The target is a bacterial carboxymuconolactone decarboxylase-like domain-containing protein.

Target sequence: MSLLKTIKPGEATGDVKSVYTEMIERTGQVPKPVELASVSPFFFQTLIKTIAYYSGHPNLNFPLLVLIRMLSSKTCSNTICFNFNRQVLKKQGLNDAEIDKILKDPKAAELSEKDEAILLFVLKAVNDPDIVDQNDINELHNFGWSDADIYDAVTTGVNMFALNKMMRIFKM

Starting minibinder: MPKFIRKLIAAFLPEEDREAFDEALDEYEEEGYSEEELYELMKEFGLPDPKDIFLYYYFGGIAFFRRR

Predicted starting complex, target first:
């Protein structure tokens, strides 16, 4: 039970109801982070706009975005965060060996060199931000990644840490 | 499309259809088909719209997260 009074799916009106209806149609339920954000109209709208932005991202494709967010969440030191991701993947048909292989070595994801470069960079950045330097950025530019792409990739990876903390803080 | 990602998408299919989907994907990727052709293939197999699959995985499957 959340420590904050969220808008429950059956209680929603106006813009929140429209969002909740759409999410239930698309995924069968309202994601808990979306319900948590309902307490703050500004951040609720910001979250919805952010999801829409990444869903149609011009350069960060679906496989890359999923791996960035999944592997960034693995580096979360919270046992619940780590176990949740593994149980979700197993429910989707992956076995423990497949999961462990990707977690141990992101190169096992078989991405293009361009996509792999930015994935590895994001994982470096979220774990060891102080060692990031201009050589890292230059290498990504050489692959054709723009500053905006780099910013967006790191942002969605860091978001997994923030998301996890918000859920834990408010017992969502 | 990486094998790991194929498995995440194929999870929305009945188990008996997954091998056929994987074979169809191999053929389309070998021939270099467009994103529109991939979308039509996914529809033919009865998969959800790609944006709905994206939404599901955006939260790491949090939509199915058990309370506490």
């Amino acid at each position: 039970m959340s420590l904050l009074k969220t808008i429950k799916p059956g209680e929603a009106t106006g813009d929140v109801k429209s969002v909740y209806t759409e999410m239930i149609e698309r995924t069968g339920q309202v994601p808990k982070p979306v319900e948590l954000a309902s307490v703050s109209p500004f951040f609720f709208q910001t979250l919805i706009k952010t999801i829409a932005y990444y869903s149609g991202h011009p350069n960060l494709n679906f496989p890359l975005l999923v791996l960035i967010r999944m592997l960034s969440s693995k580096t979360c030191s919270n046992t619940i965060c780590f176990n949740f991701n593994r149980q979700v993947l197993k429910k989707q048909g992956l076995n423990d060996a497949e999961i462990d292989k990707i977690l141990k070595d992101p190169k096992a994801a078989e991405l293009s060199e361009k996509d792999e470069a930015i994935l590895l960079f994001v994982l470096k950045a979220v774990n060891d931000p102080d060692i990031v330097d201009q050589n890292d950025i230059n290498e990504l530019h050489n692959f054709g990644w723009s500053d905006a792409d780099i910013y967006d990739a790191v942002t969605t990876g860091v978001n997994m840490f923030a998301l996890n903390k918000m859920m834990r803080i408010f017992k969502m | 499309m990486p094998k790991f990602i194929r498995k995440l998408i194929a999870a929305f299919l009945p188990e008996e259809d997954r091998e056929a989907f994987d074979e169809a994907l191999d053929e389309y990727e070998e021939e270099g088909y467009s994103e529109e052709e991939l979308y039509e293939l996914m529809k033919e197999f009865g998969l959800p719209d790609p944006k709905d699959i994206f939404l599901y995985y955006y939260f790491g499957g949090i939509a199915f997260f058990r309370r506490r």

All structures and binding outcomes here are computed predictions, with no affinity measurements behind them.

Does mutating the binder's Phe4 to Ile and Ala63 to Phe improve predicted complementarity with the target? Phe4, in the first helix, rests against target Leu67, Met70, Leu94 and Ile102. Ala63, in the terminal loop, touches target Pro31 and makes a backbone hydrogen bond to Gln29.

Result: Yes, predicted binding improves, and this variant becomes the current lead. Ile4 keeps all but Met70, while Phe63 loses the hydrogen bond but lies against target Gln29 and Pro31. A better nonpolar fit at either site could be responsible.

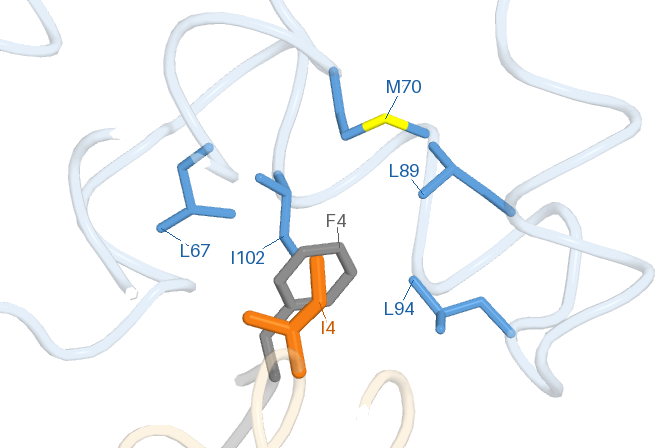
Phe4 to Ile near target Leu67, Leu94 and Ile102, with the old side chain gray, the new orange and target residues blue. Each close-up shows one of several predicted models, with close polar atoms joined by dashes; the text follows the consensus of the predictions, so the two can differ.

Imagine the current lead with Leu8 to Ala and Leu55 to Ala. How would its predicted affinity compare? Leu8 touches target Gln92, and Leu55, in the fourth helix, touches target Ile51.

Result: It is much lower, and no reliable binding pose emerges. Trimming both leucines may remove packing that supports the interface or the binder's own fold.

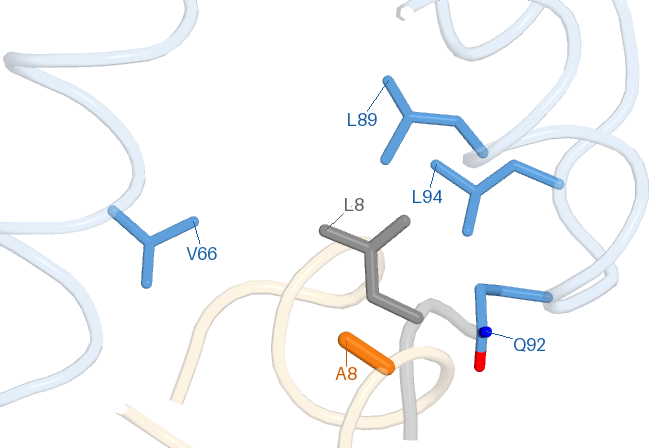
Leu8 to Ala near target Leu89, Gln92 and Leu94.

Does a variant with Lys7 to Gln and Tyr56 to Gln gain or lose predicted affinity against the current lead? Lys7 touches target Leu94 and forms a salt bridge with Glu98; Tyr56 lies against target Gln92.

Result: It loses predicted affinity. Gln7 keeps Leu94 but, being neutral, cannot form the salt bridge, and Gln56 touches target Thr27 instead of Gln92. Either change could explain the decline.

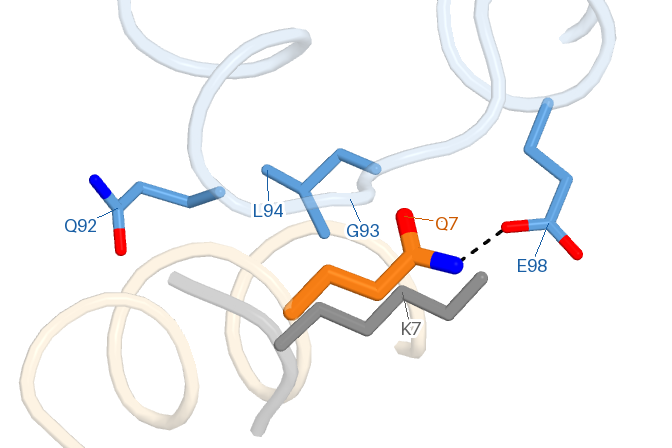
Lys7 to Gln near target Leu94 and Glu98.

Is a variant with Ile5 to Leu and Phe59 to His expected to bind less well than the current lead? Ile5 meets target Phe62, Pro63, Val66 and Leu67. Phe59 sits among target Pro31, Pro33, Val34, Leu47, Ile51 and Leu163.

Result: Yes, far less well in the prediction, which finds no dependable pose. Polar histidine probably suits that greasy pocket poorly, though leucine's different branching may also matter.

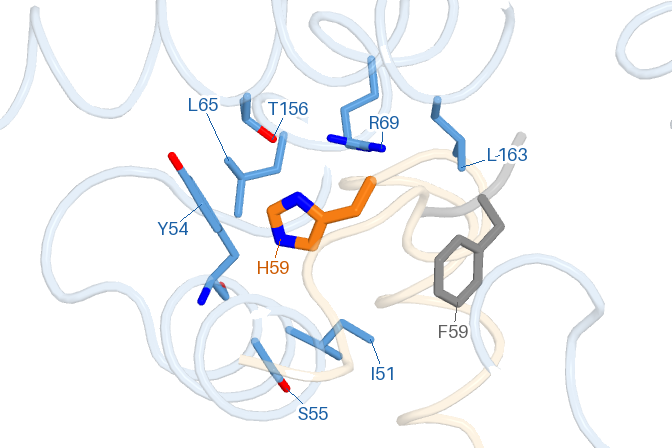
Phe59 to His, overlaid on the earlier pose, near target Ile51, Tyr54 and Leu163.

With Leu8 to Asn and Ala11 to Ser, is the binder predicted to hold more tightly than the current lead? Both original residues contact target Gln92 from the first helix.

Result: No; predicted binding is much weaker, and the binder's placement is uncertain. Both replacements are more polar and less favorable to a helix, which may unsettle this segment.

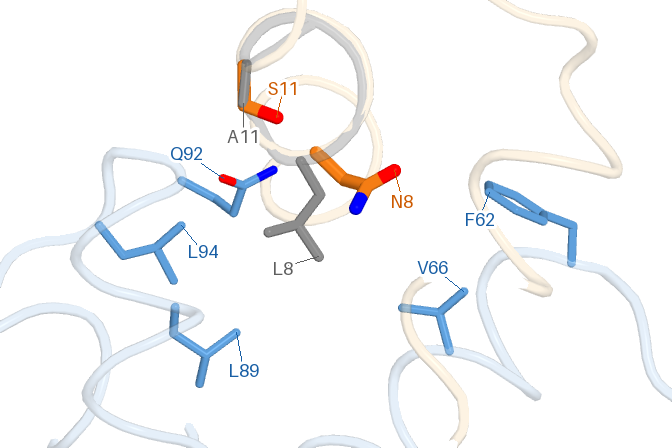
Leu8 to Asn and Ala11 to Ser, overlaid on the earlier pose, near target Leu89, Gln92 and Leu94.

How would you rate Leu8 to Phe plus Phe59 to Ile as a change to the current lead? Leu8 adjoins target Gln92, while Phe59 fills the pocket around target Pro33, Val34 and Ile51.

Result: Most likely very harmful, as the prediction yields no convincing pose. Both positions remain hydrophobic, which suggests that shape matters too.

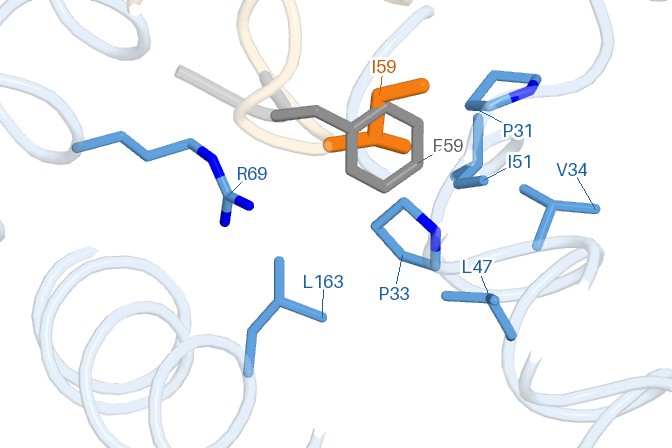
Phe59 to Ile near target Pro33, Val34, Ile51 and Leu163.

Do Ala11 to Gly and Ile62 to Phe improve the current lead's modelled fit? Ala11 touches target Gln92, and the binder's loop residue Ile62 touches target Met167.

Result: Yes, predicted binding improves, so both mutations are carried forward. Gly11 only grazes Gln92, but Phe62 keeps Met167, adds target Pro33 and makes a backbone-to-backbone hydrogen bond with Lys32. Binder Leu8 also gains a backbone hydrogen bond to target Gln92. Better anchoring of the loop is one plausible explanation.

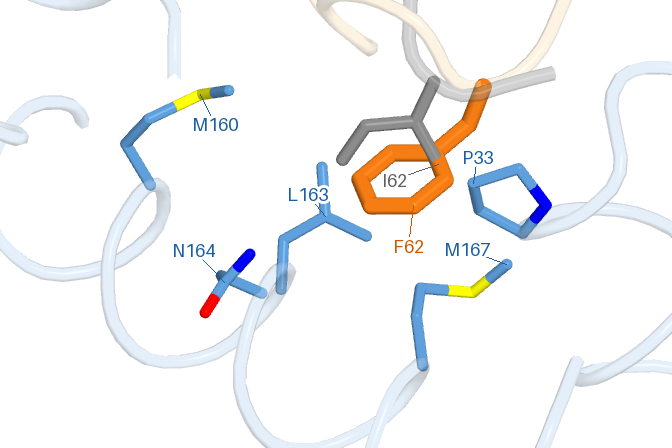
Ile62 to Phe near target Pro33 and Met167.

Suppose the current lead differs only by Ile4 to Met and Gly60 to Val. What happens to predicted affinity? Ile4 now contacts target Leu67, Leu94, Ile102 and Ala109, while Gly60, in the loop, skims target Met70, Asn85, Val88 and Met160.

Result: Predicted affinity is lower. Met4 exchanges Ala109 for Met70, and Val60 makes only glancing contact. Flexible methionine may fit less snugly, or valine may strain a backbone shape that glycine allows.

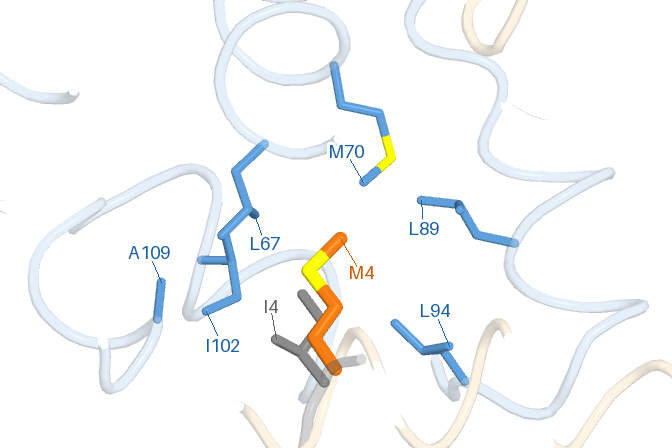
Ile4 to Met near target Leu67, Met70, Ile102 and Ala109.

Would Leu8 to Ile with Phe64 to Ile gain or lose predicted affinity relative to the current lead? Leu8 makes a backbone hydrogen bond to target Gln92, and Phe64, in the loop, makes one to target Gln29.

Result: The variant is predicted to lose affinity. Ile64 keeps its bond, whereas Ile8 loses its own and contacts target Val66 and Leu89. Branching next to the backbone may seat the helix less well, although the lost ring at 64 could also contribute.

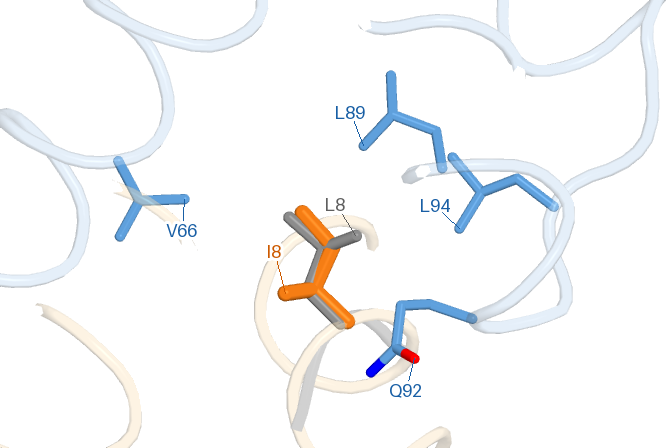
Leu8 to Ile near target Val66, Leu89 and Gln92.

Do Phe54 to Leu and Tyr57 to Phe leave the binder with poorer predicted binding than the current lead? In the fourth helix, Phe54 touches target Tyr54, Ser55, Phe62 and Leu65. Tyr57 contacts target Val66, Met70, Val88 and Gln92, hydrogen-bonding to the last.

Result: No, it is predicted to bind better and becomes the current lead. Leu54 retains only target Phe62 and Leu65, and Phe57 keeps its neighbors without the hydrogen bond. The contacts alone do not explain the gain, though a largely nonpolar site may prefer a ring without a hydroxyl.

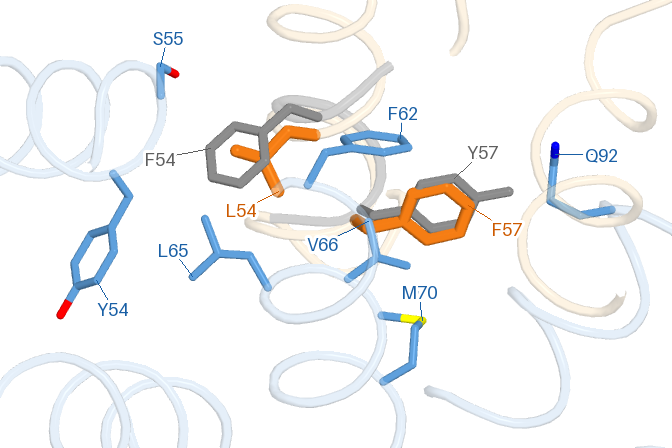
Tyr57 to Phe and Phe54 to Leu near target Phe62, Leu65, Val66, Met70 and Gln92.

Is a variant with Leu55 to Lys and Phe64 to Tyr modelled to bind more tightly than the current lead? Leu55 rests on target Ile51, and Phe64 has its backbone bond to target Gln29.

Result: No; modelled binding is far weaker, without a trustworthy pose. Lysine would put a positive charge beside target Ile51 and near Arg26, a likely penalty, but the tyrosine's effect cannot be separated out.

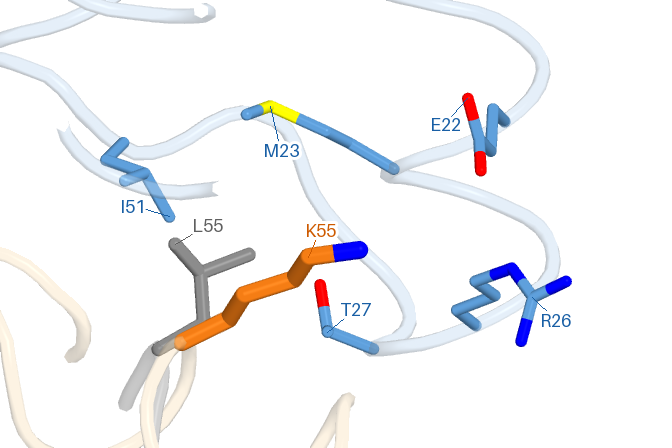
Leu55 to Lys near target Arg26, Thr27 and Ile51.

What rating do Ile9 to Phe and Tyr56 to Arg deserve against the current lead? Ile9 touches target Phe62, and Tyr56 lies against target Val88 and Gln92.

Result: Very harmful, most likely, according to the prediction. Phe9 still touches target Phe62, but binder Ile5 loses target Phe62 and Val66, and Arg56 contacts target Thr27 instead. The bulkier ring may displace the first helix, or arginine may be unwelcome near target Arg26 and Lys91.

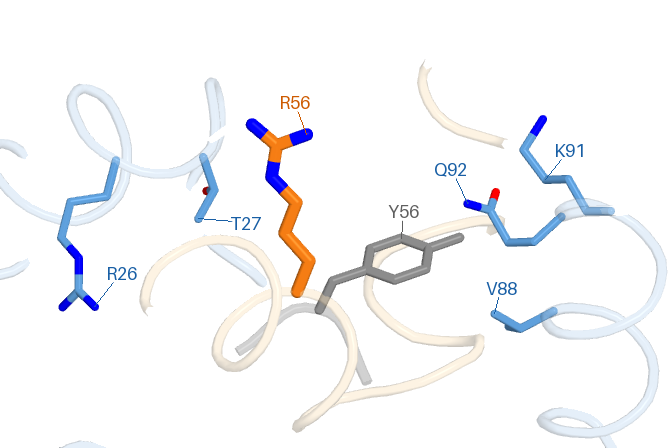
Tyr56 to Arg near target Arg26, Thr27, Val88 and Gln92.

Do Ile4 to Leu, Lys7 to Val and Ile53 to Leu improve on the current lead's predicted complementarity? Ile4 occupies the patch around target Leu67 and Ile102, Lys7 pairs with target Glu98, and Ile53 touches target Phe62.

Result: No, predicted binding worsens sharply, and no pose is well supported. Valine cannot make the salt bridge, and the leucines may compound that loss by altering the packing.

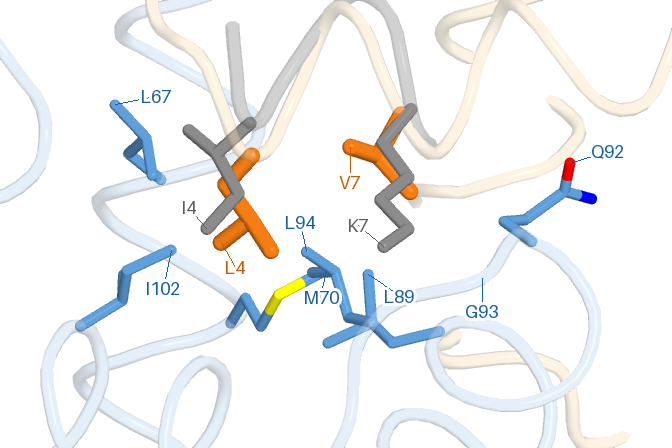
Ile4 to Leu and Lys7 to Val near target Leu67, Leu94 and Ile102.

Picture the current lead with Leu8 to Ile, Phe59 to Trp and Phe65 to Leu. How would its computed affinity compare? Leu8 now contacts target Leu89, Gln92 and Leu94, Phe59 occupies the pocket by target Pro33 and Ile51, and Phe65, in the loop, touches target Thr27.

Result: Computed affinity is much lower. Ile8 loses Leu94, Leu65 keeps Thr27, and Trp59 adds target Leu163, while binder Tyr56 leaves target Val88 and Gln92. Tryptophan may be too large and shift its helix, but Ile8 also appeared in an earlier weaker variant.

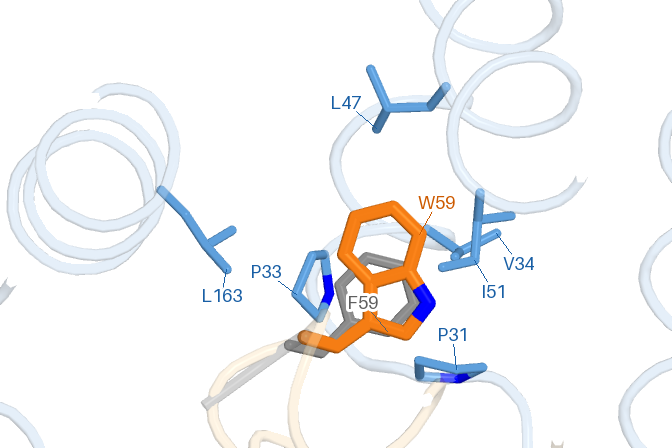
Phe59 to Trp near target Pro33, Val34, Ile51 and Leu163.

With Tyr56 to Met and Arg66 to Gln, does the current lead gain or lose predicted affinity? Tyr56 contacts target Val88 and Gln92. Arg66, in the loop, touches target Gly28 and shares a backbone hydrogen bond with Thr27.

Result: Neither; predicted affinity is about the same, and the current lead stays. Met56 contacts target Thr27, while Gln66 hydrogen-bonds to target Gln29 and the backbone of Val30 and Lys32. These bonds may offset losses, including binder Phe62's bond to target Lys32.

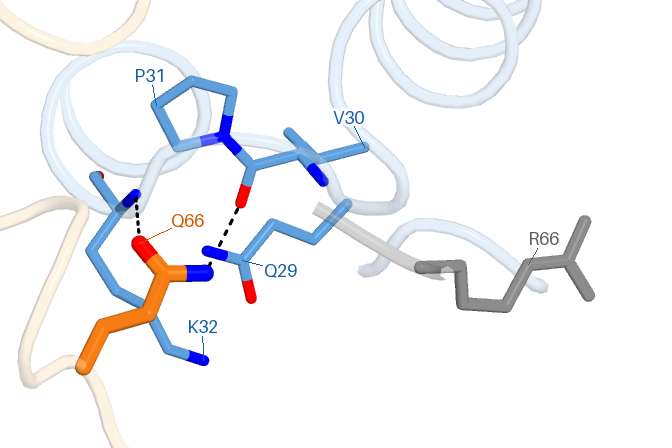
Arg66 to Gln, with the old binder overlaid on the new pose, near target Gln29, Val30 and Lys32.

Is a variant with Ile9 to Val, Tyr58 to Phe and Phe62 to Arg expected to bind less well than the current lead? Ile9 touches target Phe62. Tyr58 contacts target Ile51 and Arg69, hydrogen-bonding to Asn159 and, through a backbone bond, to Arg69. The binder's Phe62 lies against target Lys32, Pro33, Phe84 and Met167, with a backbone bond to Lys32.

Result: No, it is predicted to bind better, and all three mutations are kept. Val9 preserves its contact, and Phe58 gives up Asn159 but adds target Thr50. Arg62 loses Lys32 and Phe84, keeps Pro33 and Met167, and hydrogen-bonds to target Asn164. Arginine's long stem and polar tip may suit this mixed surface, though no variant isolates it.

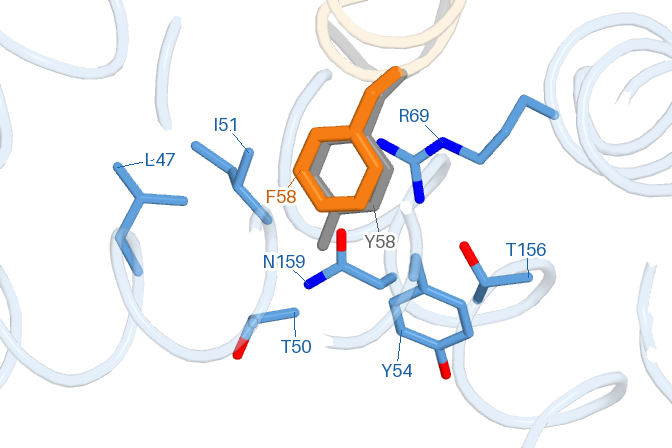
Tyr58 to Phe near target Thr50, Ile51, Arg69 and Asn159.

That variant is the best overall, predicted to bind far better than the starting design, with a confidently modelled interface. Its accumulated mutations leave Ile4, Val9, Gly11, Leu54, Phe57, Phe58, Arg62 and Phe63.

Final sequence: MPKIIRKLVAGFLPEEDREAFDEALDEYEEEGYSEEELYELMKEFGLPDPKDILLYFFFGGRFFFRRR

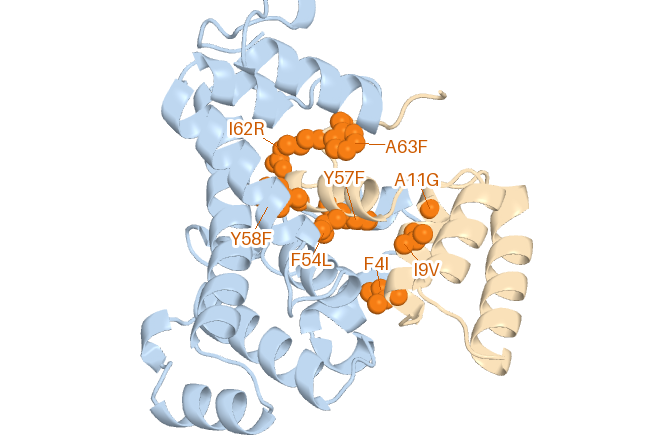
The final complex, with the target pale blue, the binder pale orange and side chains that differ from the start as orange spheres.

What does this target want from a binder? Every variant combines mutations, so individual preferences are inferences. In the first helix, the predictions favor aliphatic side chains: Ile4 against target Leu67 and Ile102, Ile5 and Val9 against target Phe62, and Leu8 against target Leu89 and Leu94. Beside them, a positive Lys7 pairs with target Glu98.

In the fourth helix, they favor leucines at 54 and 55 and phenylalanines at 57, 58 and 59, covering the target's nonpolar surfaces around Leu65, Met70, Ile51 and Pro33, with Asp52 retaining its salt bridge to target Arg26. In the loop, they favor a long side chain at 62 reaching target Pro33 and Met167, and a ring at 63 against target Pro31.

The predictions argue against replacing Leu8 or Phe59, even with other hydrophobic residues, and against removing Lys7's charge, shrinking Leu55 or adding positive charge at 55 or 56. Well-shaped nonpolar packing appears to matter more than keeping every hydrogen bond.